A binder for this site has to satisfy two kinds of chemistry at once. Aromatic rings and cysteines offer surfaces to bury, while serines, histidines, charged groups and exposed backbone lie among them and need polar partners if water is displaced. The target is a CENP-V/GFA domain-containing protein from Betaproteobacteria, and the binder is a helical miniprotein of 64 residues.

Target sequence: MPESGTARCHCGGVEMVAEFPSRFVAHCYCASCRRTHAAGVVTWIGFRREQVRITKGADLIRDYESSRGTHRKFCGQCGTRLAFESSHGKWAEEVHMPLAIFTTPVDRPPGGNAFPEERPDWAPFNAHERD

Starting binder sequence: QSRSMKRSDFLEYAYELAEEALDNGETPAEFAARLRRALRELGPDFDDDDAEEIEFLFQMAMFA

The predicted pose of the binder on its target:
């Protein structure tokens, strides 16, 4: 099992390192995820905050507060979505990152689907479930 | 006009509901129903998009 993974925005200006084990990997089809990422699905990998470090380009990271205390981080140079964070409850200790920005292997496959009933017709769910 | 909970107060309460739902092993549908009931009773200023982000956090935690 790898000890850590490296994530990078499209322009390469932001780099992050995440220590494994991750807490989860899961797909989300909710409208908020789809709209904020302009995609049919977002695959998330979850960590405790202390597992994740910004190793390059912290000054490029911008913040969209999508609801009170809920933050969607992105690269201000290229727009790549970097993280979802909350300041409330047990989630104050967590950070969720899009799996798609990892440039090295991660420690687990996707373990489930959130909001599968909200999947648009054009967004594949699972090859085995499309029969 | 009608009584409503401030959005920040309802958010804190909604997070408490989410933690309780996780502890009780509630399904996404059960938690969503409890959250919608709370919205109807307490917080007309809290819209469906705000609720969805809390439901998102609830569902991600189920996979942890």
């Amino acid at each position: 099992m790898p000890e850590s993974g490296t994530a990078r925005c499209h322009c390469g200006g932001v780099e992050m390192v995440a220590e494994f084990p991750s807490r989860f990997v899961a797909h989300c089809y909710c409208a908020s995820c789809r709209r904020t990422h302009a995609a049919g699905v977002v695959t998330w990998i979850g960590f405790r905050r202390e597992q994740v470090r910004i190793t390059k380009g912290a000054d490029l990271i911008r913040d969209y507060e999508s609801s009170r205390g809920t933050h969607r981080k992105f690269c201000g140079q290229c727009g790549t979505r970097l993280a979802f964070e909350s300041s409330h409850g047990k989630w104050a200790e967590e950070v969720h990152m899009p799996l798609a920005i990892f440039t090295t292997p991660v420690d687990r496959p996707p373990g489930g689907n959130a909001f599968p009933e909200e999947r648009p017709d054009w967004a594949p769910f699972n090859a085995h479930e499309r029969d | 006009q009608s009584r409503s909970m401030k959005r920040s107060d309802f958010l804190e309460y909604a997070y408490e509901l989410a933690e309780e739902a996780l502890d009780n092993g509630e399904t996404p549908a059960e938690f969503a129903a409890r959250l919608r009931r709370a919205l109807r009773e307490l917080g007309p200023d809290f819209d469906d998009d705000d609720a969805e982000e809390i439901e998102f956090l609830f569902q991600m935690a189920m996979f942890a």

All structures and changes in binding described here come from computation, and none from measurement. Each variant is made from the working design, the best so far, and compared with it. Mutated residues always belong to the binder.

## Variant 1

Is the binder better with leucine in place of Tyr15 and methionine in place of Leu22? No, the two designs are predicted to be on par. In the binder's first helix, Leu15 still rests against the target's His88 and Trp91 but cannot hydrogen-bond to Ser86, and Met22 only grazes Trp91. Neither original side chain seems essential, and the starting design stays.

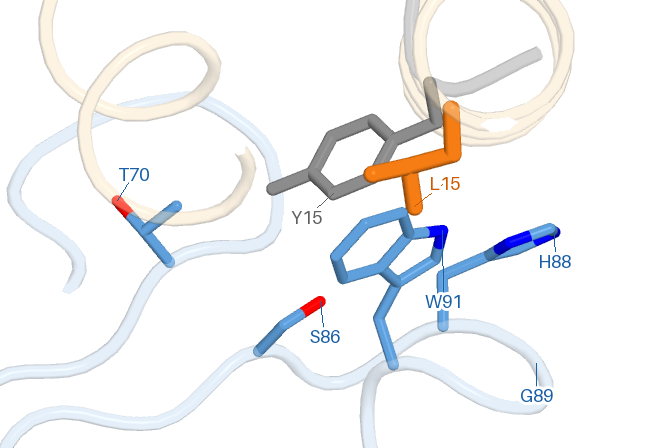
Leucine in place of Tyr15 near Ser86, His88 and Trp91, with the old side chain gray, the new one orange and target residues blue. Each close-up shows one of several predicted models, with close polar atoms joined by dashes; the description keeps to bonds found in a majority of the models.

## Variant 2

What would you expect from asparagine in place of Leu57 and leucine in place of Ala64? Probably no change in predicted binding. Asn57, in the third helix, keeps leucine's contacts with the target's Phe84 and Trp91. The terminal Leu64 reaches further onto the target's Arg23 and Phe24, without net benefit. Neither mutation is kept.

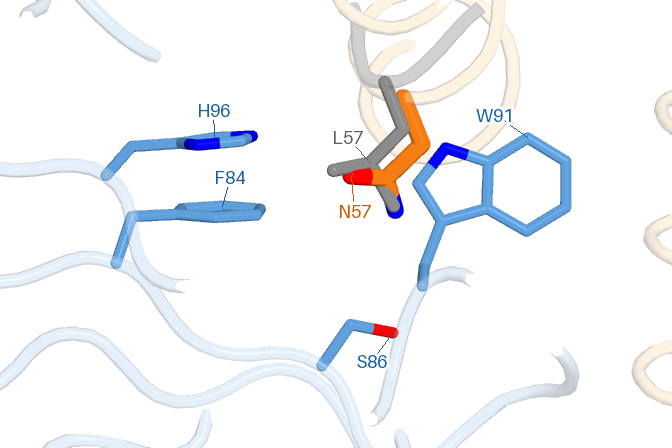
Asparagine in place of Leu57, with the target's Phe84, Ser86 and Trp91.

## Variant 3

Do leucine in place of Phe56 and proline in place of Gln59 enhance affinity? No, predicted affinity is greatly diminished, and the binder cannot be placed reliably. Phe56 had nestled among the target's Cys28, Cys33, Trp44 and Phe84, while Gln59 hydrogen-bonded to the Phe115 backbone. Leucine may underfill that pocket and proline may distort the helix, but their effects cannot be separated.

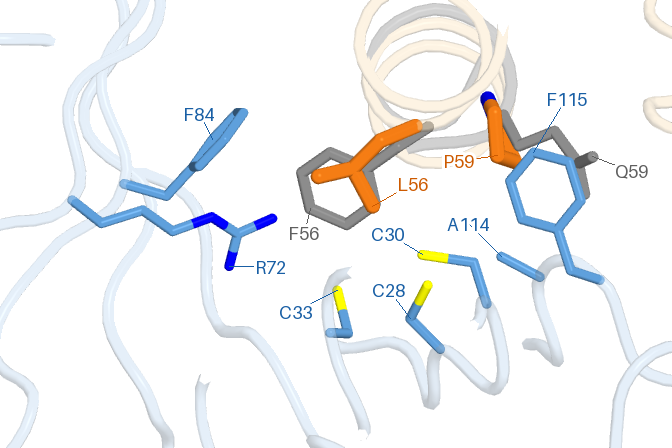
Leucine in place of Phe56 and proline in place of Gln59, near the target's Cys28, Phe84 and Phe115.

## Variant 4

True or false: lysine in place of Gln59 and methionine in place of Ala61 change binding very little. False; predicted binding deteriorates. Lys59 touches the target's Ala114 but loses both the contact and the hydrogen bond with Phe115. Met61 stays against the target's Trp91 and reaches Glu94. Either mutation could be responsible, and both are dropped.

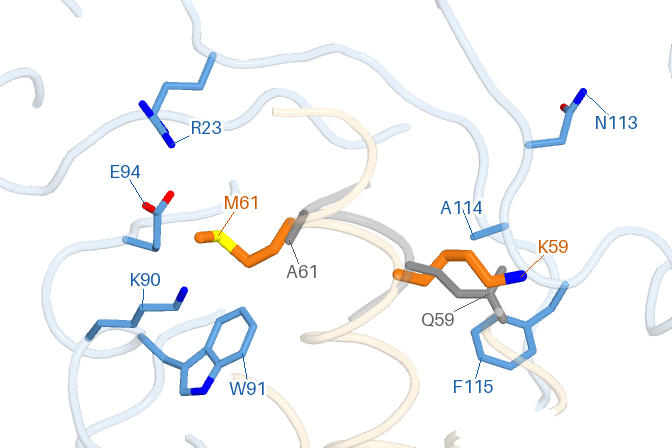
Lysine in place of Gln59 and methionine in place of Ala61, near the target's Trp91, Glu94 and Phe115.

## Variant 5

Do tyrosine in place of Phe56 and asparagine in place of Leu57 make a better binder? Yes, a better one is predicted, and it becomes the working design. Tyr56 keeps the ring's pocket contacts and adds a hydrogen bond to the target's His96. Asn57 leaves the target's Phe84 and bonds to Ser86, which the binder's Tyr15 releases. Asn57 brought no gain in variant 2, which points toward tyrosine, although the two may cooperate.

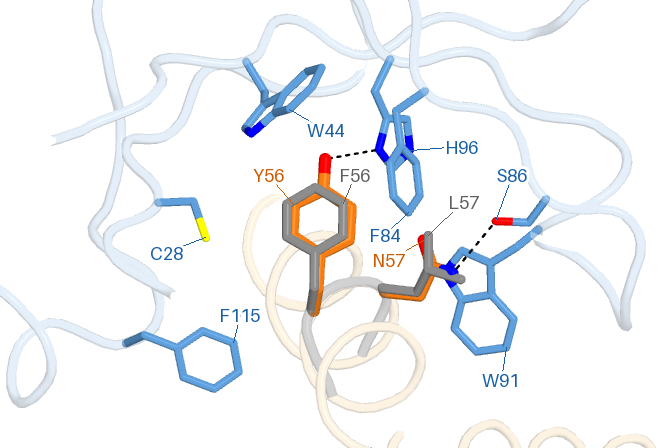
Tyrosine in place of Phe56 and asparagine in place of Leu57, with the target's Trp44, Ser86 and His96.

## Variant 6

How should phenylalanine in place of Ser8 and leucine in place of Glu55 affect binding? They are predicted to do essentially nothing, and are not kept. Ser8 only brushed the target's Arg68, and Phe8 finds no lasting partner. Leu55 leans on the target's Phe115 as glutamate did, suggesting that this contact needs no charge.

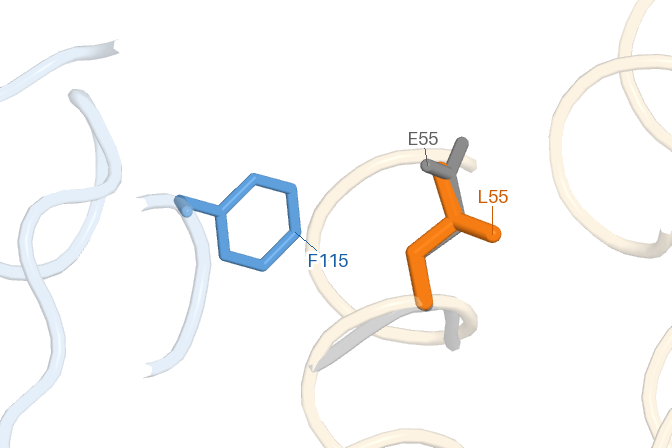
Leucine in place of Glu55, beside the target's Phe115.

## Variant 7

Is affinity enhanced by arginine in place of Tyr56 and methionine in place of Phe63? No, predicted affinity is comparable, so the working design stays. Arg56 loses the target's Cys33 and approaches the like-charged Arg72, yet keeps the other pocket contacts and the His96 hydrogen bond. Its flat, polar tip may imitate tyrosine. Met63 covers the same target patch as phenylalanine, Ala26 and Gly112 through Ala114.

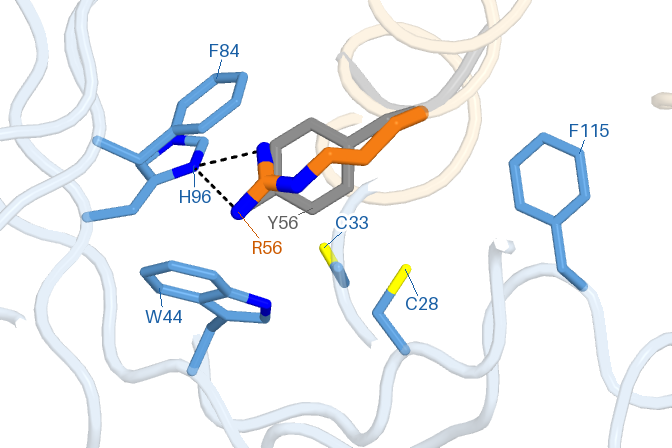
Arginine in place of Tyr56, among the target's Cys28, Trp44, Phe84 and His96.

## Variant 8

True or false: phenylalanine in place of Leu22 and arginine in place of Asn57 make little difference. False; modelled binding worsens, and both are dropped. Arg57 gains a salt bridge to the target's Glu94 but gives up hydrogen bonds to Ser86 and Trp91. Phe22 and the binder's Ala18 both lose their hold on Trp91. The salt bridge apparently cannot repay the looser fit around this ring.

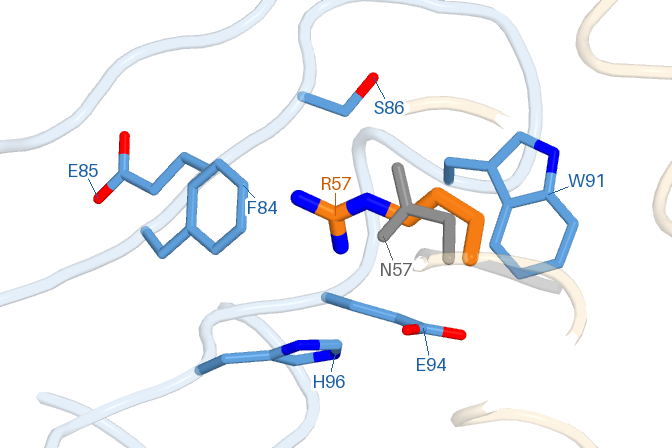
Arginine in place of Asn57, near the target's Ser86, Trp91 and Glu94.

## Variant 9

Would the binder be better with leucine in place of Tyr56 and alanine in place of Gln59? No, it is predicted to be poorer. Leu56 no longer reaches the target's Trp44 or His96, and Ala59 loses Ala114 and the bond to the Phe115 backbone. As in variant 3, leucine may be too short for the pocket, but again position 59 changes with it.

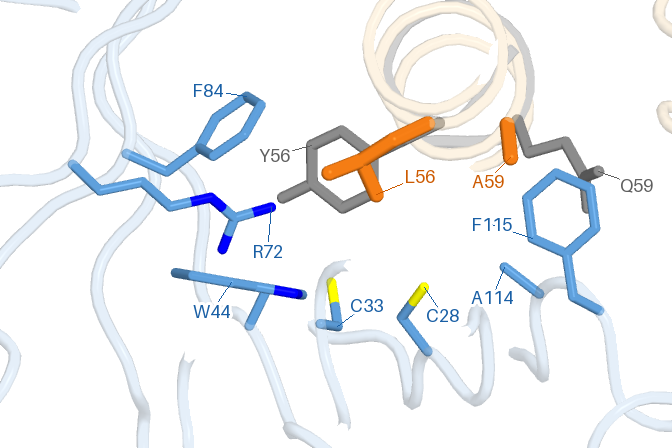
Leucine in place of Tyr56 and alanine in place of Gln59, near the target's Trp44, Phe84 and Phe115.

## Variant 10

What might aspartate in place of Glu53 and tryptophan in place of Phe63 do to binding? Probably nothing, by the prediction, so neither is kept. The shorter Asp53 loses the target's Ser66 but retains the Arg72 salt bridge and hydrogen-bonds to Ser67 and Thr70. Trp63 shifts toward the target's Gly111 and bonds to the Asn113 backbone. Each seems to preserve its predecessor's role.

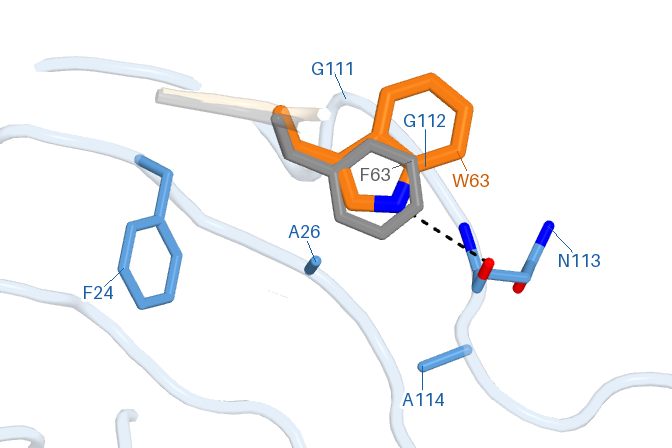
Tryptophan in place of Phe63, beside the target's Ala26, Gly112 and Asn113.

## Variant 11

Does affinity rise with alanine in place of Asn57 and tyrosine in place of Phe58? No, computed affinity falls. Ala57 keeps its contacts with the target's Trp91 but cannot bond to Ser86, while position 58 hardly meets the target with either ring. The missing side chain at 57 is the likelier cause, though it is not tested alone.

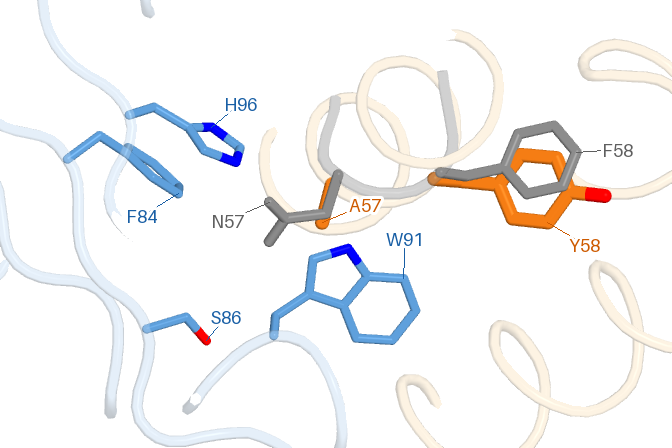
Alanine in place of Asn57 and tyrosine in place of Phe58, near the target's Ser86 and Trp91.

## Variant 12

True or false: asparagine in place of Gln59 and glutamine in place of Ala64 leave binding much the same. True, as modelled, and the working design stays. The shorter Asn59 lets go of the target's Phe115, while Gln64 adds contact with Phe24 and a hydrogen bond to Glu94. These may cancel, or both may matter little.

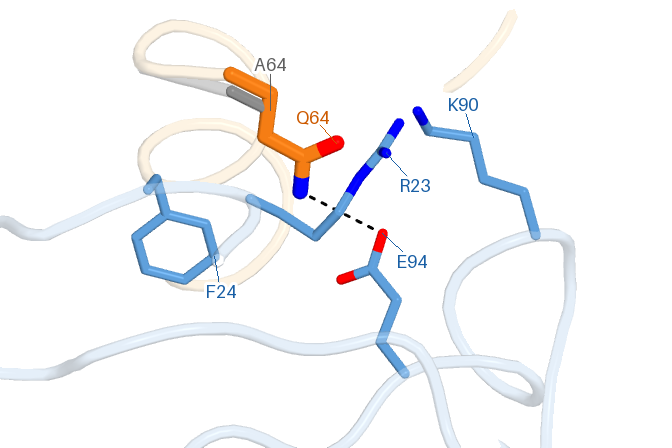
Glutamine in place of Ala64, with the target's Arg23, Phe24 and Glu94.

## Variant 13

Is a binder with tyrosine in place of Glu53 and leucine in place of Asn57 a better one? No, it is predicted to be far poorer. Tyr53 lies against the target's Thr70 and Phe84 but forfeits the Arg72 salt bridge and the hydrogen bonds to Ser66 and Ser67. Leu57 loses its bonds to the target's Ser86 and Trp91. Since leucine served in the starting design, losing the acid probably costs more.

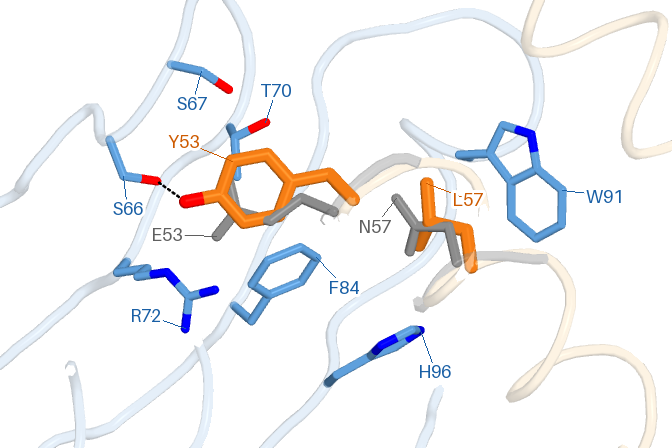
Tyrosine in place of Glu53 and leucine in place of Asn57, near the target's Ser67, Arg72 and Trp91.

## Variant 14

What effect would you expect of tryptophan in place of Ser8 and glutamine in place of Asp49? Probably none on predicted binding, and neither is kept. Trp8 skims the target's Arg68 as serine did. Gln49 gains a hydrogen bond to the target's Ser66 backbone, but the binder's Asp50 and Glu53 lose bonds to neighbouring backbone, perhaps an even exchange.

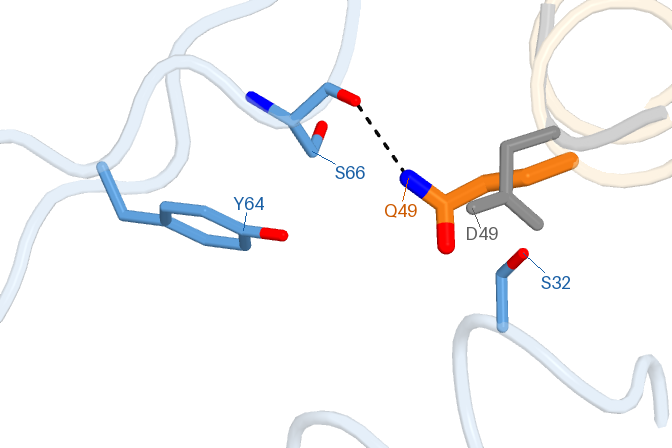
Glutamine in place of Asp49, near the target's Ser32, Tyr64 and Ser66.

## Variant 15

Do phenylalanine in place of Tyr15 and arginine in place of Met60 give enhanced affinity? No, predicted affinity drops sharply, and no dependable binding arrangement emerges. Met60 had fitted among the target's Phe24, Ala26, Cys28 and His96, a largely nonpolar hollow where burying a charge should be costly. Position 15 tolerated leucine earlier, so arginine is the stronger suspect.

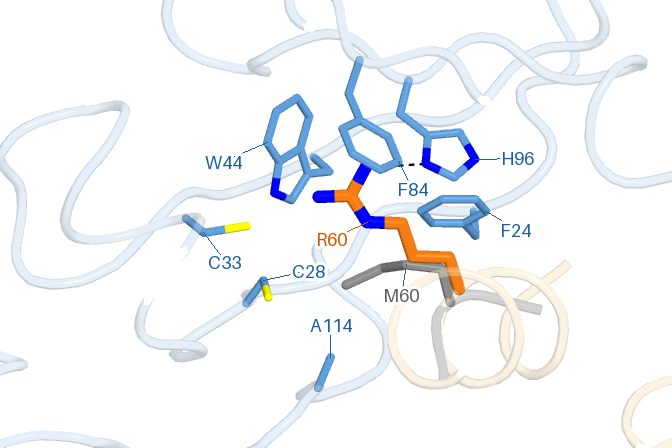
Arginine in place of Met60, near the target's Phe24, Cys28 and His96.

## Variant 16

True or false: phenylalanine in place of Glu12 and glutamine in place of Glu52 scarcely alter binding. True, according to the prediction, so the working design stays. Position 12 remains at the fringe of the target's His88. Gln52 loses the target's Ala31, keeps its hydrogen bonds to Ser32 and adds one to Glu118. Hydrogen bonding may matter more here than charge.

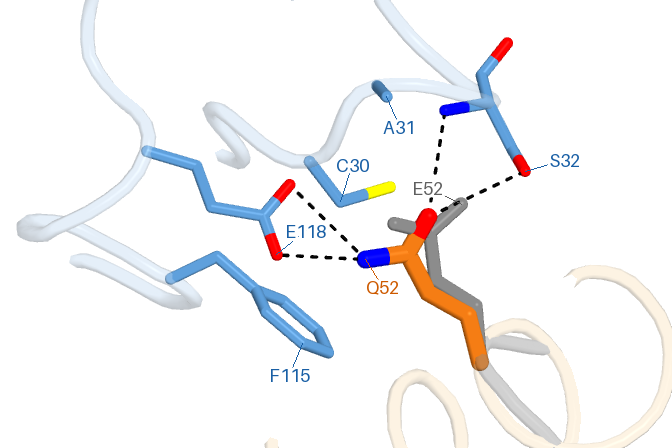
Glutamine in place of Glu52, with the target's Ala31, Ser32 and Glu118.

## Variant 17

Do lysine in place of Gln59 and arginine in place of Phe63 give a better binder? No, a far poorer one is predicted. Lys59 again lacks the bond to the target's Phe115 backbone. Arg63 reaches the target's Phe24 and bonds to the Asn113 backbone, but abandons the patch around Ala26 that phenylalanine, methionine and tryptophan all covered. That uncovered surface, the added positive charge, or both may explain the loss.

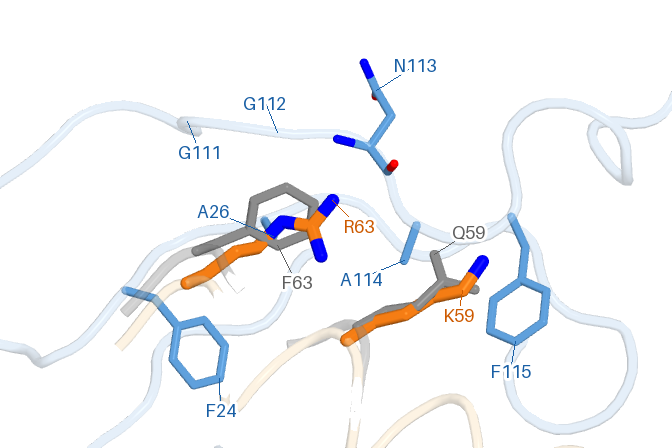
Arginine in place of Phe63 and lysine in place of Gln59, near the target's Ala26, Asn113 and Phe115.

## Variant 18

What should glutamine in place of Asp50 and glutamate in place of Gln59 do to binding? They are predicted to strengthen it, and this becomes the working design. Gln50 keeps the bond to the target's Arg68 backbone and adds one to Ser67, plausibly through its longer reach. Glu59 makes the same contacts as glutamine with the target's Ala114 and Phe115, so the contacts reveal no gain there.

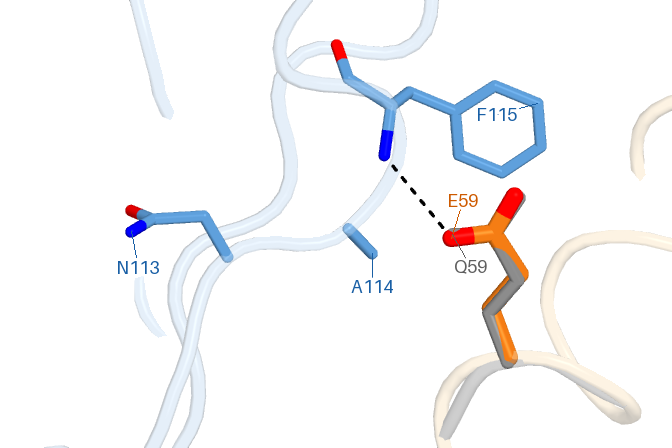
Glutamate in place of Gln59, beside the target's Ala114 and Phe115.

## Variant 19

Is affinity enhanced with glutamine in place of both Glu59 and Ala64? No, it is computed to be comparable, and the working design stays. Gln59 holds the target's Phe115 backbone as glutamate does, and Gln64 bonds to the target's Arg23 and Glu94 without net benefit. This hints that Gln50 drove the preceding gain, though Gln64 could be masking a loss.

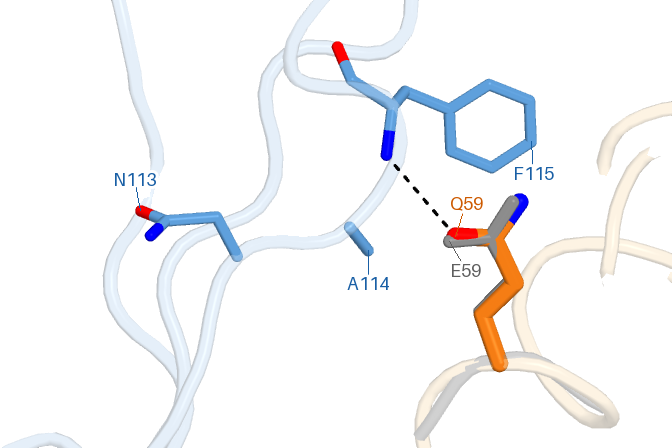
Glutamine in place of Glu59, beside the target's Ala114 and Phe115.

## What this target asks of a binder

The best design is variant 18, which carries Gln50, Tyr56, Asn57 and Glu59. It is predicted to bind far better than the starting design, with a confidently modelled interface.

Final binder sequence: QSRSMKRSDFLEYAYELAEEALDNGETPAEFAARLRRALRELGPDFDDDQAEEIEYNFEMAMFA

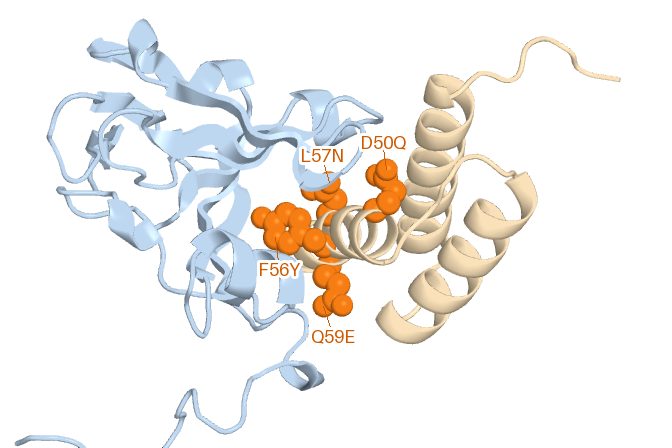
The final complex, with the target pale blue, the binder pale orange and side chains that differ from the start as orange spheres.

The predictions favor an interface carried by the binder's third helix, though paired mutations leave individual contributions uncertain. Position 56 suits a large side chain, such as tyrosine, that fills the pocket by the target's Trp44 and Phe84 and hydrogen-bonds to His96. Methionine at 60 and a bulky nonpolar residue at 63 cover the neighbouring surface.

Around this core, the predictions favor an acid at 53 for the target's Arg72, glutamine at 50 for Ser67, asparagine at 57 for Ser86, and glutamate or glutamine at 52 and 59 for Ser32 and the Phe115 backbone. The binder's first helix helps enclose the target's Trp91, while added bulk at binder positions 8, 12 and 64 brings no predicted gain.

The choices to avoid are those found in variants with weaker predicted binding, chiefly positive charge at 57, 59, 60 or 63, a ring replacing the acid at 53, leucine at 56, alanine at 57, and proline within the third helix.